# A nanobody against a helix of 5-carboxymethyl-2-hydroxymuconate isomerase

A glutamate, flanked by aliphatic side chains and glutamines, sits midway along a helix of the target, 5-carboxymethyl-2-hydroxymuconate isomerase from Pseudoalteromonas. The binder facing it is a 115-residue nanobody. All structures and binding outcomes here are computational estimates, and none has been measured.

Target sequence: MPHIIIEHSPTLQIDASELLSSVHQSVIDSTLFDITTIKTRLIEYQACLLGDGKKDFVHVQIHLLEGRTQAQKQILSELVLARLQHVLSDSVSLSVHPYDLDPTIYRKN

Starting binder sequence: QLQLVESGGGLVQAGGSMRLSCAASRNSDIYTMGWHRQAPGKQRELVAKIILNFILYADSVKGRFTISRDNTKNTVYLQMNSLKVEDTAVYYCAARVLLESDEYWGQGTQVTVSS

Predicted structure:
Amino acid sequence: MPHIIIEHSPTLQIDASELLSSVHQSVIDSTLFDITTIKTRLIEYQACLLGDGKKDFVHVQIHLLEGRTQAQKQILSELVLARLQHVLSDSVSLSVHPYDLDPTIYRKN
Amino acid sequence: QLQLVESGGGLVQAGGSMRLSCAASRNSDIYTMGWHRQAPGKQRELVAKIILNFILYADSVKGRFTISRDNTKNTVYLQMNSLKVEDTAVYYCAARVLLESDEYWGQGTQVTVSS
């Protein structure tokens, strides 16, 4: 059951639905989750400033229930990063990080 | 330390084929192996990557290049068919090891496609 949050700069040159579907598919390809539970969304920021002087960034947060190993999470991050590298210019700053959620306090319907 | 050694590069005519090999110095917990290339005056770009069982290709090479891995020899291969002049570049092997932050790179092998 992961929540996928794609954060990106305002000037990013890519179709939003292409970015969304590319990341969503990479999470499916990890085989770590029931496909029906994956929830993916985009946040476009109004402005950004990057310390390395690049104009654009994409950062993906993956919030998943606790229980996957560090190795599984490492592979997940690499799959998502590889898909981003495939669809975006290497002039774009890219990063991905998974975060464990505590199942004793997470609630859904 | 992991060392990656590329081989198989050289000169080939357009429309021809070539196979690159990359041997890793040890059979450690390598979970990603792949190929990047850099043409003169251009940025390095992904060509193909294997992440465990997943294979990704750059659009420019889909249908022409095939990546494969022989886990018993710690070797990744890039079969390049229907080569074009624009495939001319230095090809670099890259790998990541499980639970390490560093990415390992080979020294590269030159591929030159003549018209």
């Amino acid at each position: 059951m992961p929540h996928i949050i794609i954060e990106h700069s305002p000037t990013l040159q890519i179709d939003a639905s292409e970015l969304l579907s590319s990341v969503h598919q990479s999470v499916i390809d990890s085989t770590l989750f029931d496909i029906t539970t994956i929830k993916t969304r985009l946040i476009e920021y109004q402005a950004c400033l990057l310390g390395d002087g690049k104009k654009d960034f994409v950062h993906v947060q993956i919030h998943l229930l606790e229980g996957r190993t560090q190795a599984q999470k490492q592979i997940l991050s690499e799959l998502v990063l590889a898909r981003l590298q495939h669809v975006l210019s290497d002039s774009v700053s890219l990063s991905v990080h998974p975060y464990d959620l505590d199942p004793t306090i997470y609630r859904k319907n | 330390q992991l060392q990656l050694v590329e081989s198989g590069g050289g000169l080939v005519q357009a429309g021809g084929s070539m196979r690159l090999s990359c041997a890793a110095s040890r059979n450690s917990d390598i979970y990603t192996m792949g190929w990047h290339r850099q043409a003169p005056g251009k940025q390095r770009e992904l060509v193909a990557k294997i992440i465990l069982n997943f294979i990704l290709y750059a659009d420019s090479v889909k249908g022409r290049f095939t990546i494969s891995r022989d886990n018993t020899k710690n070797t990744v291969y890039l079969q390049m068919n229907s080569l074009k002049v624009e495939d001319t570049a230095v090809y670099y092997c890259a790998a990541r090891v499980l639970l390490e932050s560093d990415e390992y790179w080979g020294q590269g092998t030159q591929v030159t496609v003549s018209s």

Numbering is sequential along each chain and follows no antibody scheme. In the starting model, that glutamate, target Glu78, forms salt bridges with binder Lys49 and Arg96. Every swap is made in the binder, and each variant is compared with the parent sequence, the best design up to that point.

## 1. Leu56→Val

Leu56, in CDR2, rests against target Ala82. There is reason to expect that Leu56→Val makes binding much stronger, and the variant becomes the parent sequence.

Val56 keeps target Ala82 and adds Gln85. Binder Lys49 also reaches target Ala82, while binder Leu52 replaces Phe54 against target Leu79. The shorter side chain may let CDR2 settle more closely on the helix.

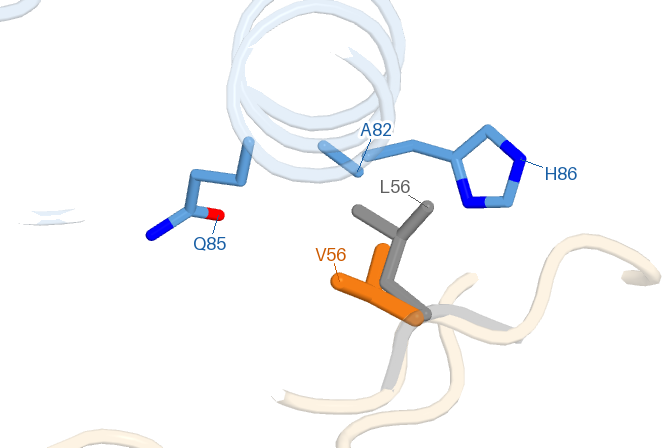
Leu56→Val beside target Ala82, Gln85 and His86, with the old binder laid onto the new pose, the old side chain gray, the new one orange and target residues blue. The close-ups each come from a single predicted structure, whose polar contacts are dashed; the text goes by what most predictions agree on, which may be fewer bonds.

## 2. Tyr31→His + Leu98→His + Leu99→Phe

Tyr31, in CDR1, lies across target Gln74, Ile75 and Glu78. In CDR3, Leu98 contacts target Ala71 and Ile75, while Leu99 contacts Gln70 and Ala71 and makes a backbone hydrogen bond to Gln74. With these swaps, the nanobody ends up a weaker predicted binder, and the parent stays.

His31 retains only target Ile75, His98 and Phe99 merely graze the helix, and binder residues 99 and 100 lose their backbone bonds to target Gln74. This loosening probably outweighs new hydrogen bonds from binder Asp59 to target Ser89 and Asp90.

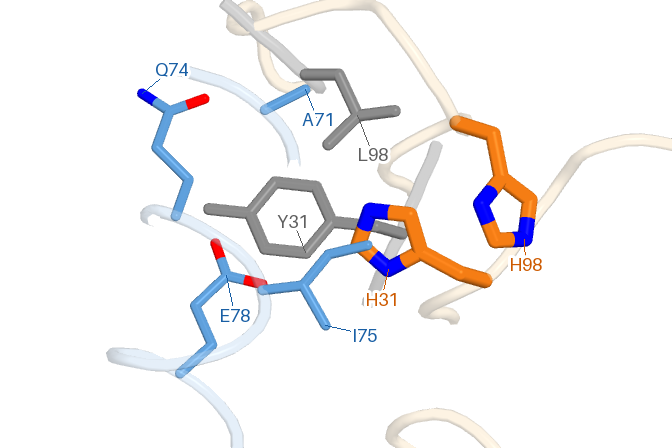
Tyr31→His and Leu98→His with target Ala71, Gln74, Ile75 and Glu78.

## 3. Ile51→Val + Phe54→Tyr + Val56→Ile

In the parent's CDR2, Ile51 touches target Glu78 and Leu79, Phe54 touches Ala82, Arg83 and His86, and Val56 touches Ala82 and Gln85. As a variant of the parent sequence, this combination is predicted to be a far weaker binder and is dropped.

Val51 keeps the same partners. Tyr54 shifts to target Asp29 and Leu79 and hydrogen-bonds to Arg83, while Ile56 trades target Gln85 for His86. Added bulk at 54 or 56 may disturb the loop's seating.

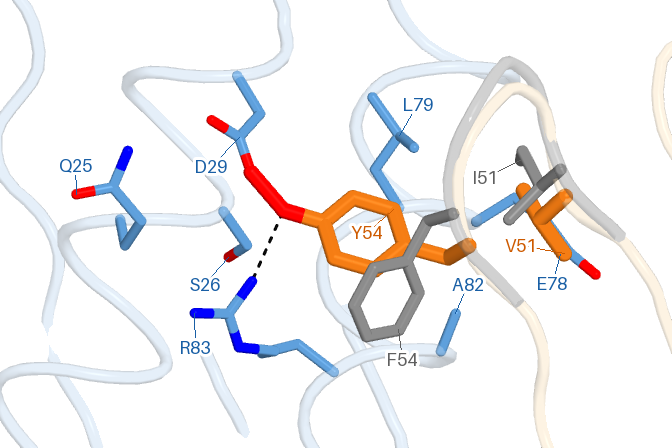
Phe54→Tyr and Ile51→Val with target residues including Asp29, Glu78, Leu79, Ala82 and Arg83.

## 4. Leu99→Ser

Leu99 lies against target Gln70 and Ala71, with a backbone bond to Gln74. The computed verdict on Leu99→Ser is a loss, so the parent is retained.

Ser99 preserves the hydrogen bond but gives up the packing, and binder Asp59 comes near the like-charged target Asp90. Either change could contribute.

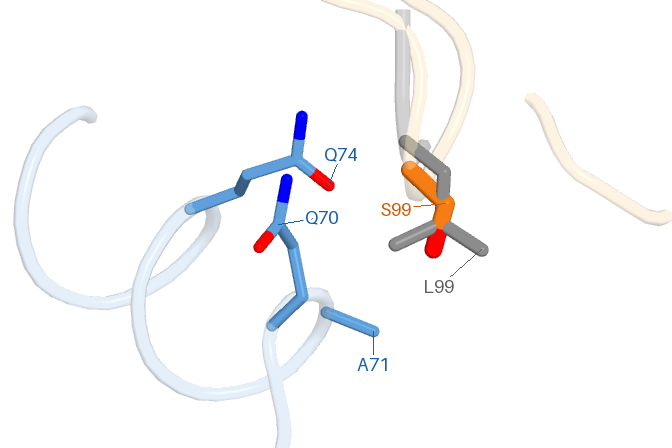
Leu99→Ser with target Gln70, Ala71 and Gln74.

## 5. Tyr31→Thr + Lys49→Glu + Val56→Phe

Tyr31 covers target Gln74, Ile75 and Glu78. Lys49 pairs with target Glu78, touches Ala82 and hydrogen-bonds to Gln85, and Val56 contacts those last two. The variant assessed here has predicted binding far weaker than the parent's and is discarded.

No reliable pose emerges. Placing a carboxylate opposite target Glu78 is a plausible cause, although the lost ring at 31 and the added ring at 56 may also matter.

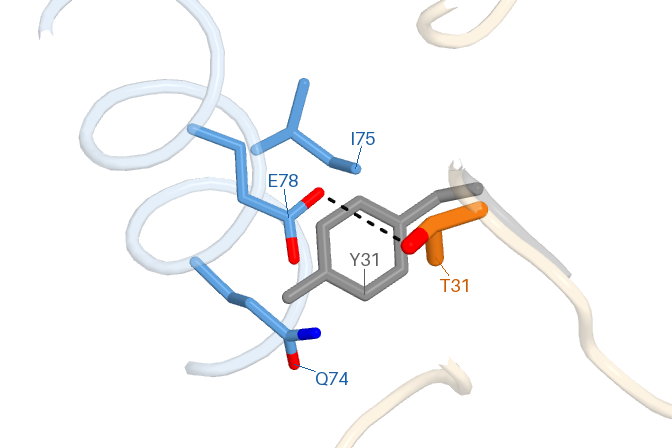
Tyr31→Thr with target Gln74, Ile75 and Glu78.

## 6. Ile55→Ser + Leu98→Gln + Leu99→Ile

Ile55 only brushes target His86, while Leu98 and Leu99 together cover target Gln70, Ala71 and Ile75. These swaps can be expected to weaken binding, and the parent stands.

Ser55 remains peripheral. Gln98 and Ile99 both touch target Ala71 and the backbone bond to Gln74 survives, but their respective contacts with Ile75 and Gln70 disappear. Poorer CDR3 fit may be responsible, despite new hydrogen bonds from binder Asp59 to target Ser89 and Asp90.

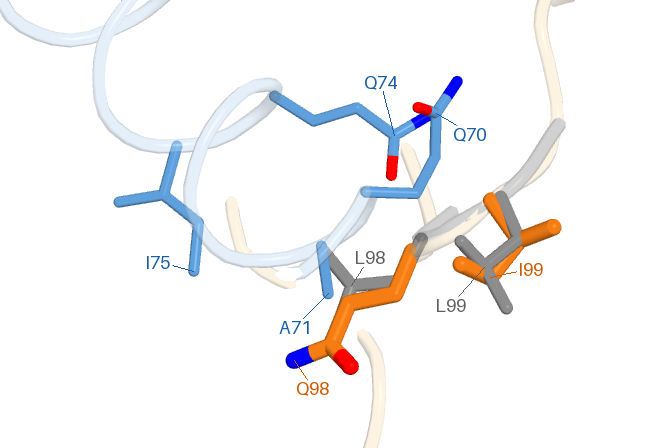
Leu99→Ile and Leu98→Gln with target Gln70, Ala71, Gln74 and Ile75.

## 7. Ile51→Val + Arg96→Lys + Leu99→Gly

Ile51 sits on target Glu78 and Leu79, Arg96 pairs with Glu78, and Leu99 meets Gln70, Ala71 and Gln74. Swap in all three and the nanobody ends up a stronger predicted binder, becoming the new parent.

Val51 adds target Ala82, Lys96 packs against Glu78 while preserving the salt bridge, and Gly99 keeps only the backbone bond to Gln74. A closer fit around target Glu78 may offset the packing lost at 99, or glycine may suit the loop better than serine does. No single swap can be credited.

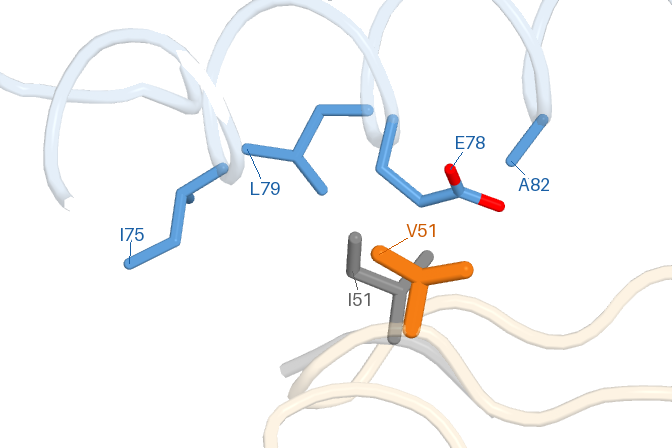
Ile51→Val with target Ile75, Glu78, Leu79 and Ala82.

## 8. Val51→Tyr + Ala58→His + Leu98→Trp

Val51 nestles against target Glu78, Leu79 and Ala82, Ala58 skims Asp90, and Leu98 contacts Ala71 and Ile75. Relative to the parent sequence, this variant is modelled as a much weaker binder and is not kept.

The binder cannot be placed with confidence. All three side chains grow, so crowding is a reasonable guess, perhaps at the closely packed position 51.

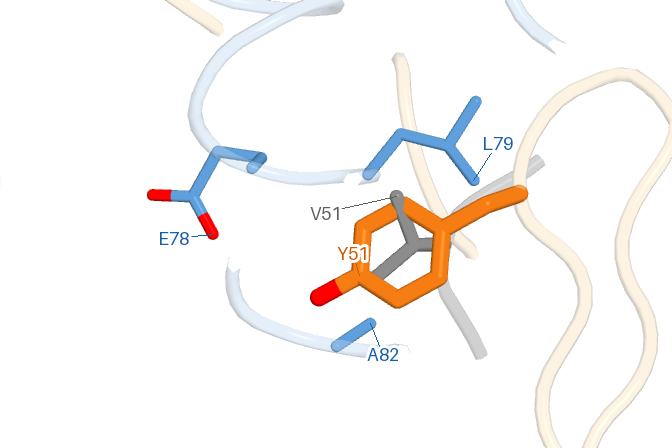
Val51→Tyr with target Glu78, Leu79 and Ala82.

## 9. Val56→His

Val56 lies against target Ala82 and Gln85. For Val56→His, the predicted verdict is a loss, and valine stays.

His56 contacts target Gln85 and His86, but both it and binder Val51 lose Ala82. Alanine offers just a methyl group, which a compact nonpolar side chain probably covers better than a polar ring does.

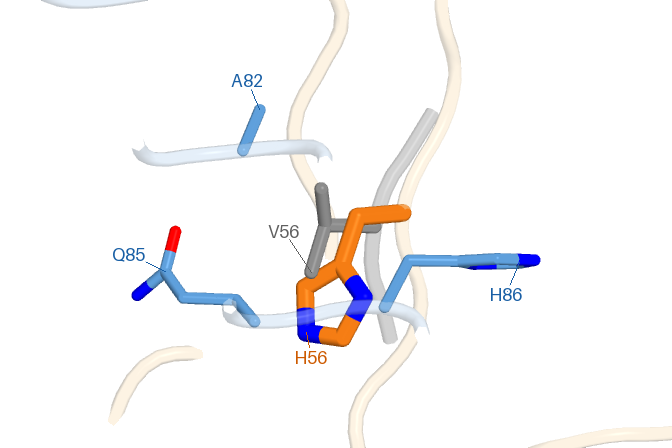
Val56→His with target Ala82, Gln85 and His86.

## 10. Leu98→Pro

Leu98 touches target Ala71 and Ile75. Here the Leu98→Pro variant is assessed, and its computed binding is stronger than that of the parent, which it replaces.

Pro98 touches only target Ala71 in this model, so the contacts do not explain the gain. Proline restricts the backbone and may hold CDR3 in a favorable shape.

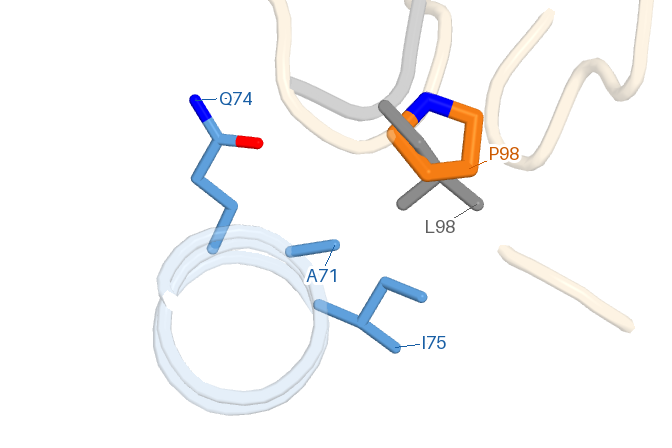
Leu98→Pro with target Ala71, Gln74 and Ile75.

## 11. Thr32→Ala + Ile55→Pro + Ser101→Arg

Thr32, Ile55 and Ser101 make only glancing contact with target Glu78, His86 and Gln74, respectively. There is reason to expect that these swaps strengthen binding, and all are carried forward.

Ala32 has no consistent partner, Pro55 and Arg101 remain marginal, and binder Leu52 loses target Leu79. The contacts offer no explanation, though an effect on loop shape is possible.

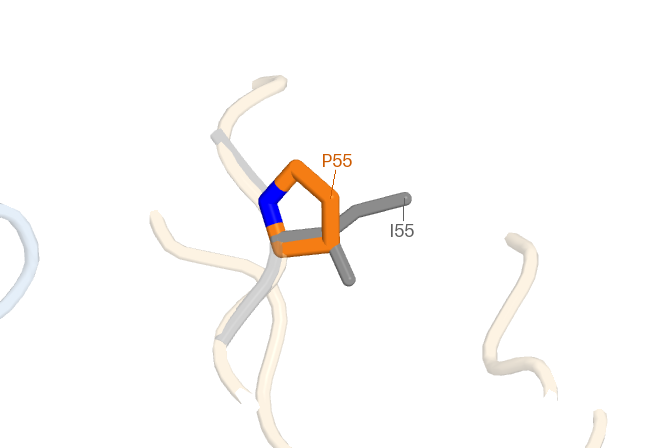
Ile55→Pro, with no target residue near enough to be drawn.

## 12. Pro98→Val + Gly99→Leu + Glu103→Asp

In the current parent, Pro98 rests on target Ile75, Gly99 has its backbone bond to Gln74, and Glu103 has no lasting contact. With these swaps in place, predicted binding ends up weaker, and the parent is unchanged.

Val98 adds target Ala71, Leu99 regains Gln70 and Ala71, and binder Tyr31 hydrogen-bonds to Gln74. However, binder Lys96 loses its salt bridge to target Glu78. The extra contacts apparently cannot repay the loss of that pairing, of proline's rigidity, or of both.

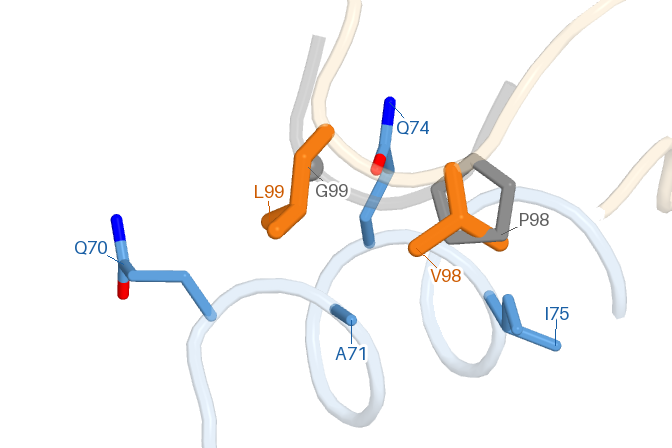
Gly99→Leu and Pro98→Val with target Gln70, Ala71, Gln74 and Ile75.

## 13. Tyr31→His + Phe54→Gln + Val56→Trp

Tyr31 spans target Gln74, Ile75 and Glu78, Phe54 spans Ala82, Arg83 and His86, and Val56 meets Ala82 and Gln85. As a variant of the parent, this is expected to be a far weaker binder and is set aside.

Its pose is uncertain. Replacing two broad aromatic surfaces while putting tryptophan in valine's place could disrupt packing along much of the helix.

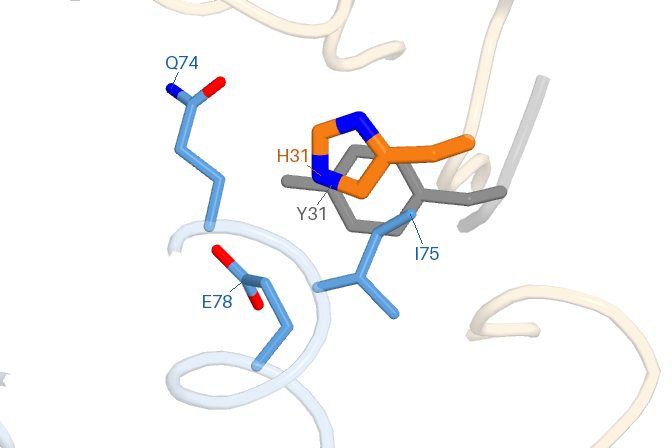
Tyr31→His with target Gln74, Ile75 and Glu78.

## 14. Phe54→Ile + Val56→Leu + Gly99→Thr

Phe54 and Val56 together cover target Ala82, Arg83, Gln85 and His86, while Gly99 bonds to target Gln74. The computed verdict is a large loss, leaving the parent in place.

There is no dependable pose to inspect. Restoring Leu56 reverses the favorable swap of variant 1 and likely contributes, but the other swaps may share the cost.

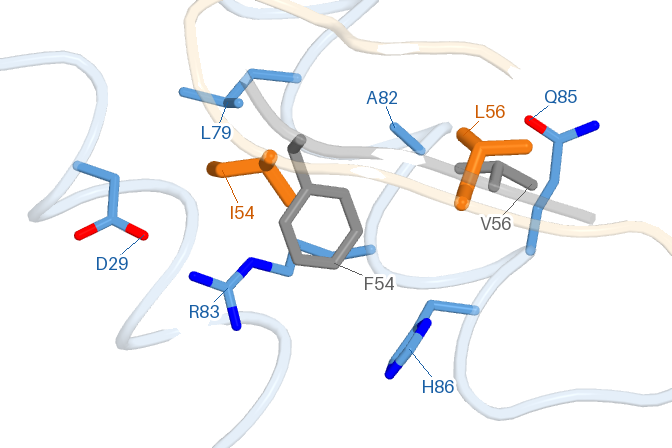
Phe54→Ile and Val56→Leu with target residues including Ala82, Arg83, Gln85 and His86.

## 15. Lys49→Leu + Ala58→Tyr + Gly99→Tyr

Lys49 forms a salt bridge with target Glu78 and a hydrogen bond with Gln85. Ala58 grazes target Asp90, and Gly99 bonds to Gln74. This variant's modelled binding is much weaker than that of the parent, which is retained.

Tyr58 packs against target Asp90 and Tyr99 against Gln70 and Ala71, but Leu49 makes no stable contact. Leucine supplies neither a charge nor a side-chain hydrogen bond, and the new aromatic packing probably cannot compensate.

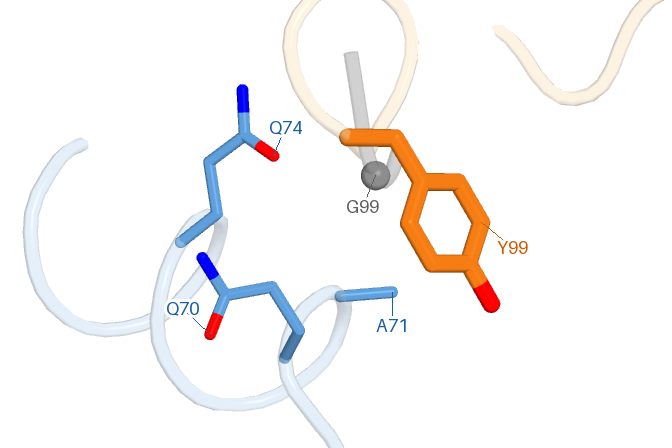
Gly99→Tyr with target Gln70, Ala71 and Gln74.

## 16. Tyr31→Phe + Leu52→Phe + Gly99→Arg

Tyr31 lies over target Gln74, Ile75 and Glu78, Leu52 touches Ile75, and Gly99 bonds to Gln74. These swaps are expected to make binding far weaker and are not adopted.

No trustworthy pose is available, so the cause is unresolved. The missing hydroxyl at 31, the larger ring at 52 and the long charged side chain at 99 are all candidates.

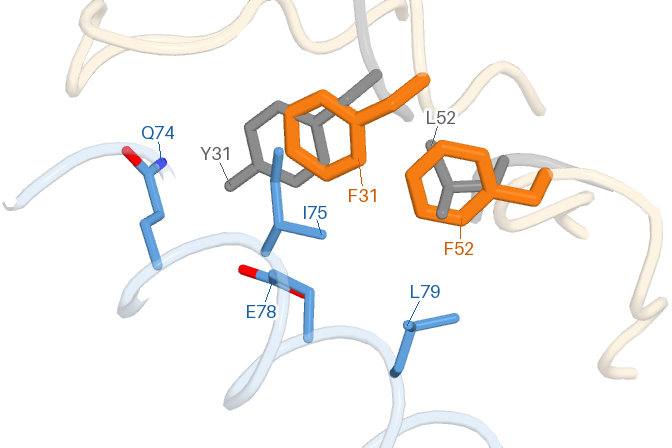
Tyr31→Phe and Leu52→Phe with target Gln74, Ile75, Glu78 and Leu79.

## The final design and what the target favors

Variant 11 is the best design overall, with predicted binding far stronger than the start and a confidently modelled interface. It carries Thr32→Ala + Ile51→Val + Ile55→Pro + Leu56→Val + Arg96→Lys + Leu98→Pro + Leu99→Gly + Ser101→Arg.

Final binder sequence: QLQLVESGGGLVQAGGSMRLSCAASRNSDIYAMGWHRQAPGKQRELVAKIVLNFPVYADSVKGRFTISRDNTKNTVYLQMNSLKVEDTAVYYCAAKVPGERDEYWGQGTQVTVSS

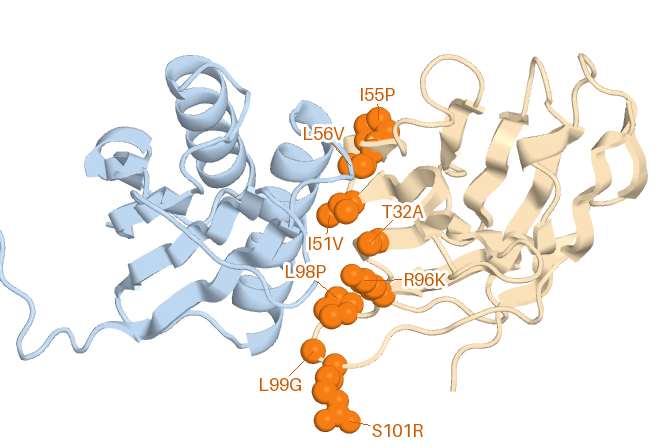
The final complex, with the target pale blue, the binder pale orange and side chains that differ from the start as orange spheres.

The predictions favor positive side chains at binder positions 49 and 96, both lysine here, to pair with target Glu78, with Lys49 also bonding to target Gln85. Around these charges they favor close hydrophobic packing: binder Tyr31 and Leu52 over target Ile75, binder Phe54 over target Ala82, Arg83 and His86, and compact valines at 51 and 56 against target Ala82. Of these preferences, only valine at 56 is isolated by single swaps.

In CDR3, the models favor proline at 98 and backbone hydrogen bonds from 99 and 100 to target Gln74, for which glycine at 99 suffices. They argue against enlarging position 56 and, from combined swaps only, against bulk at 51, replacing Tyr31 or Phe54, or trading a salt bridge to target Glu78 for more packing at the edge of the site.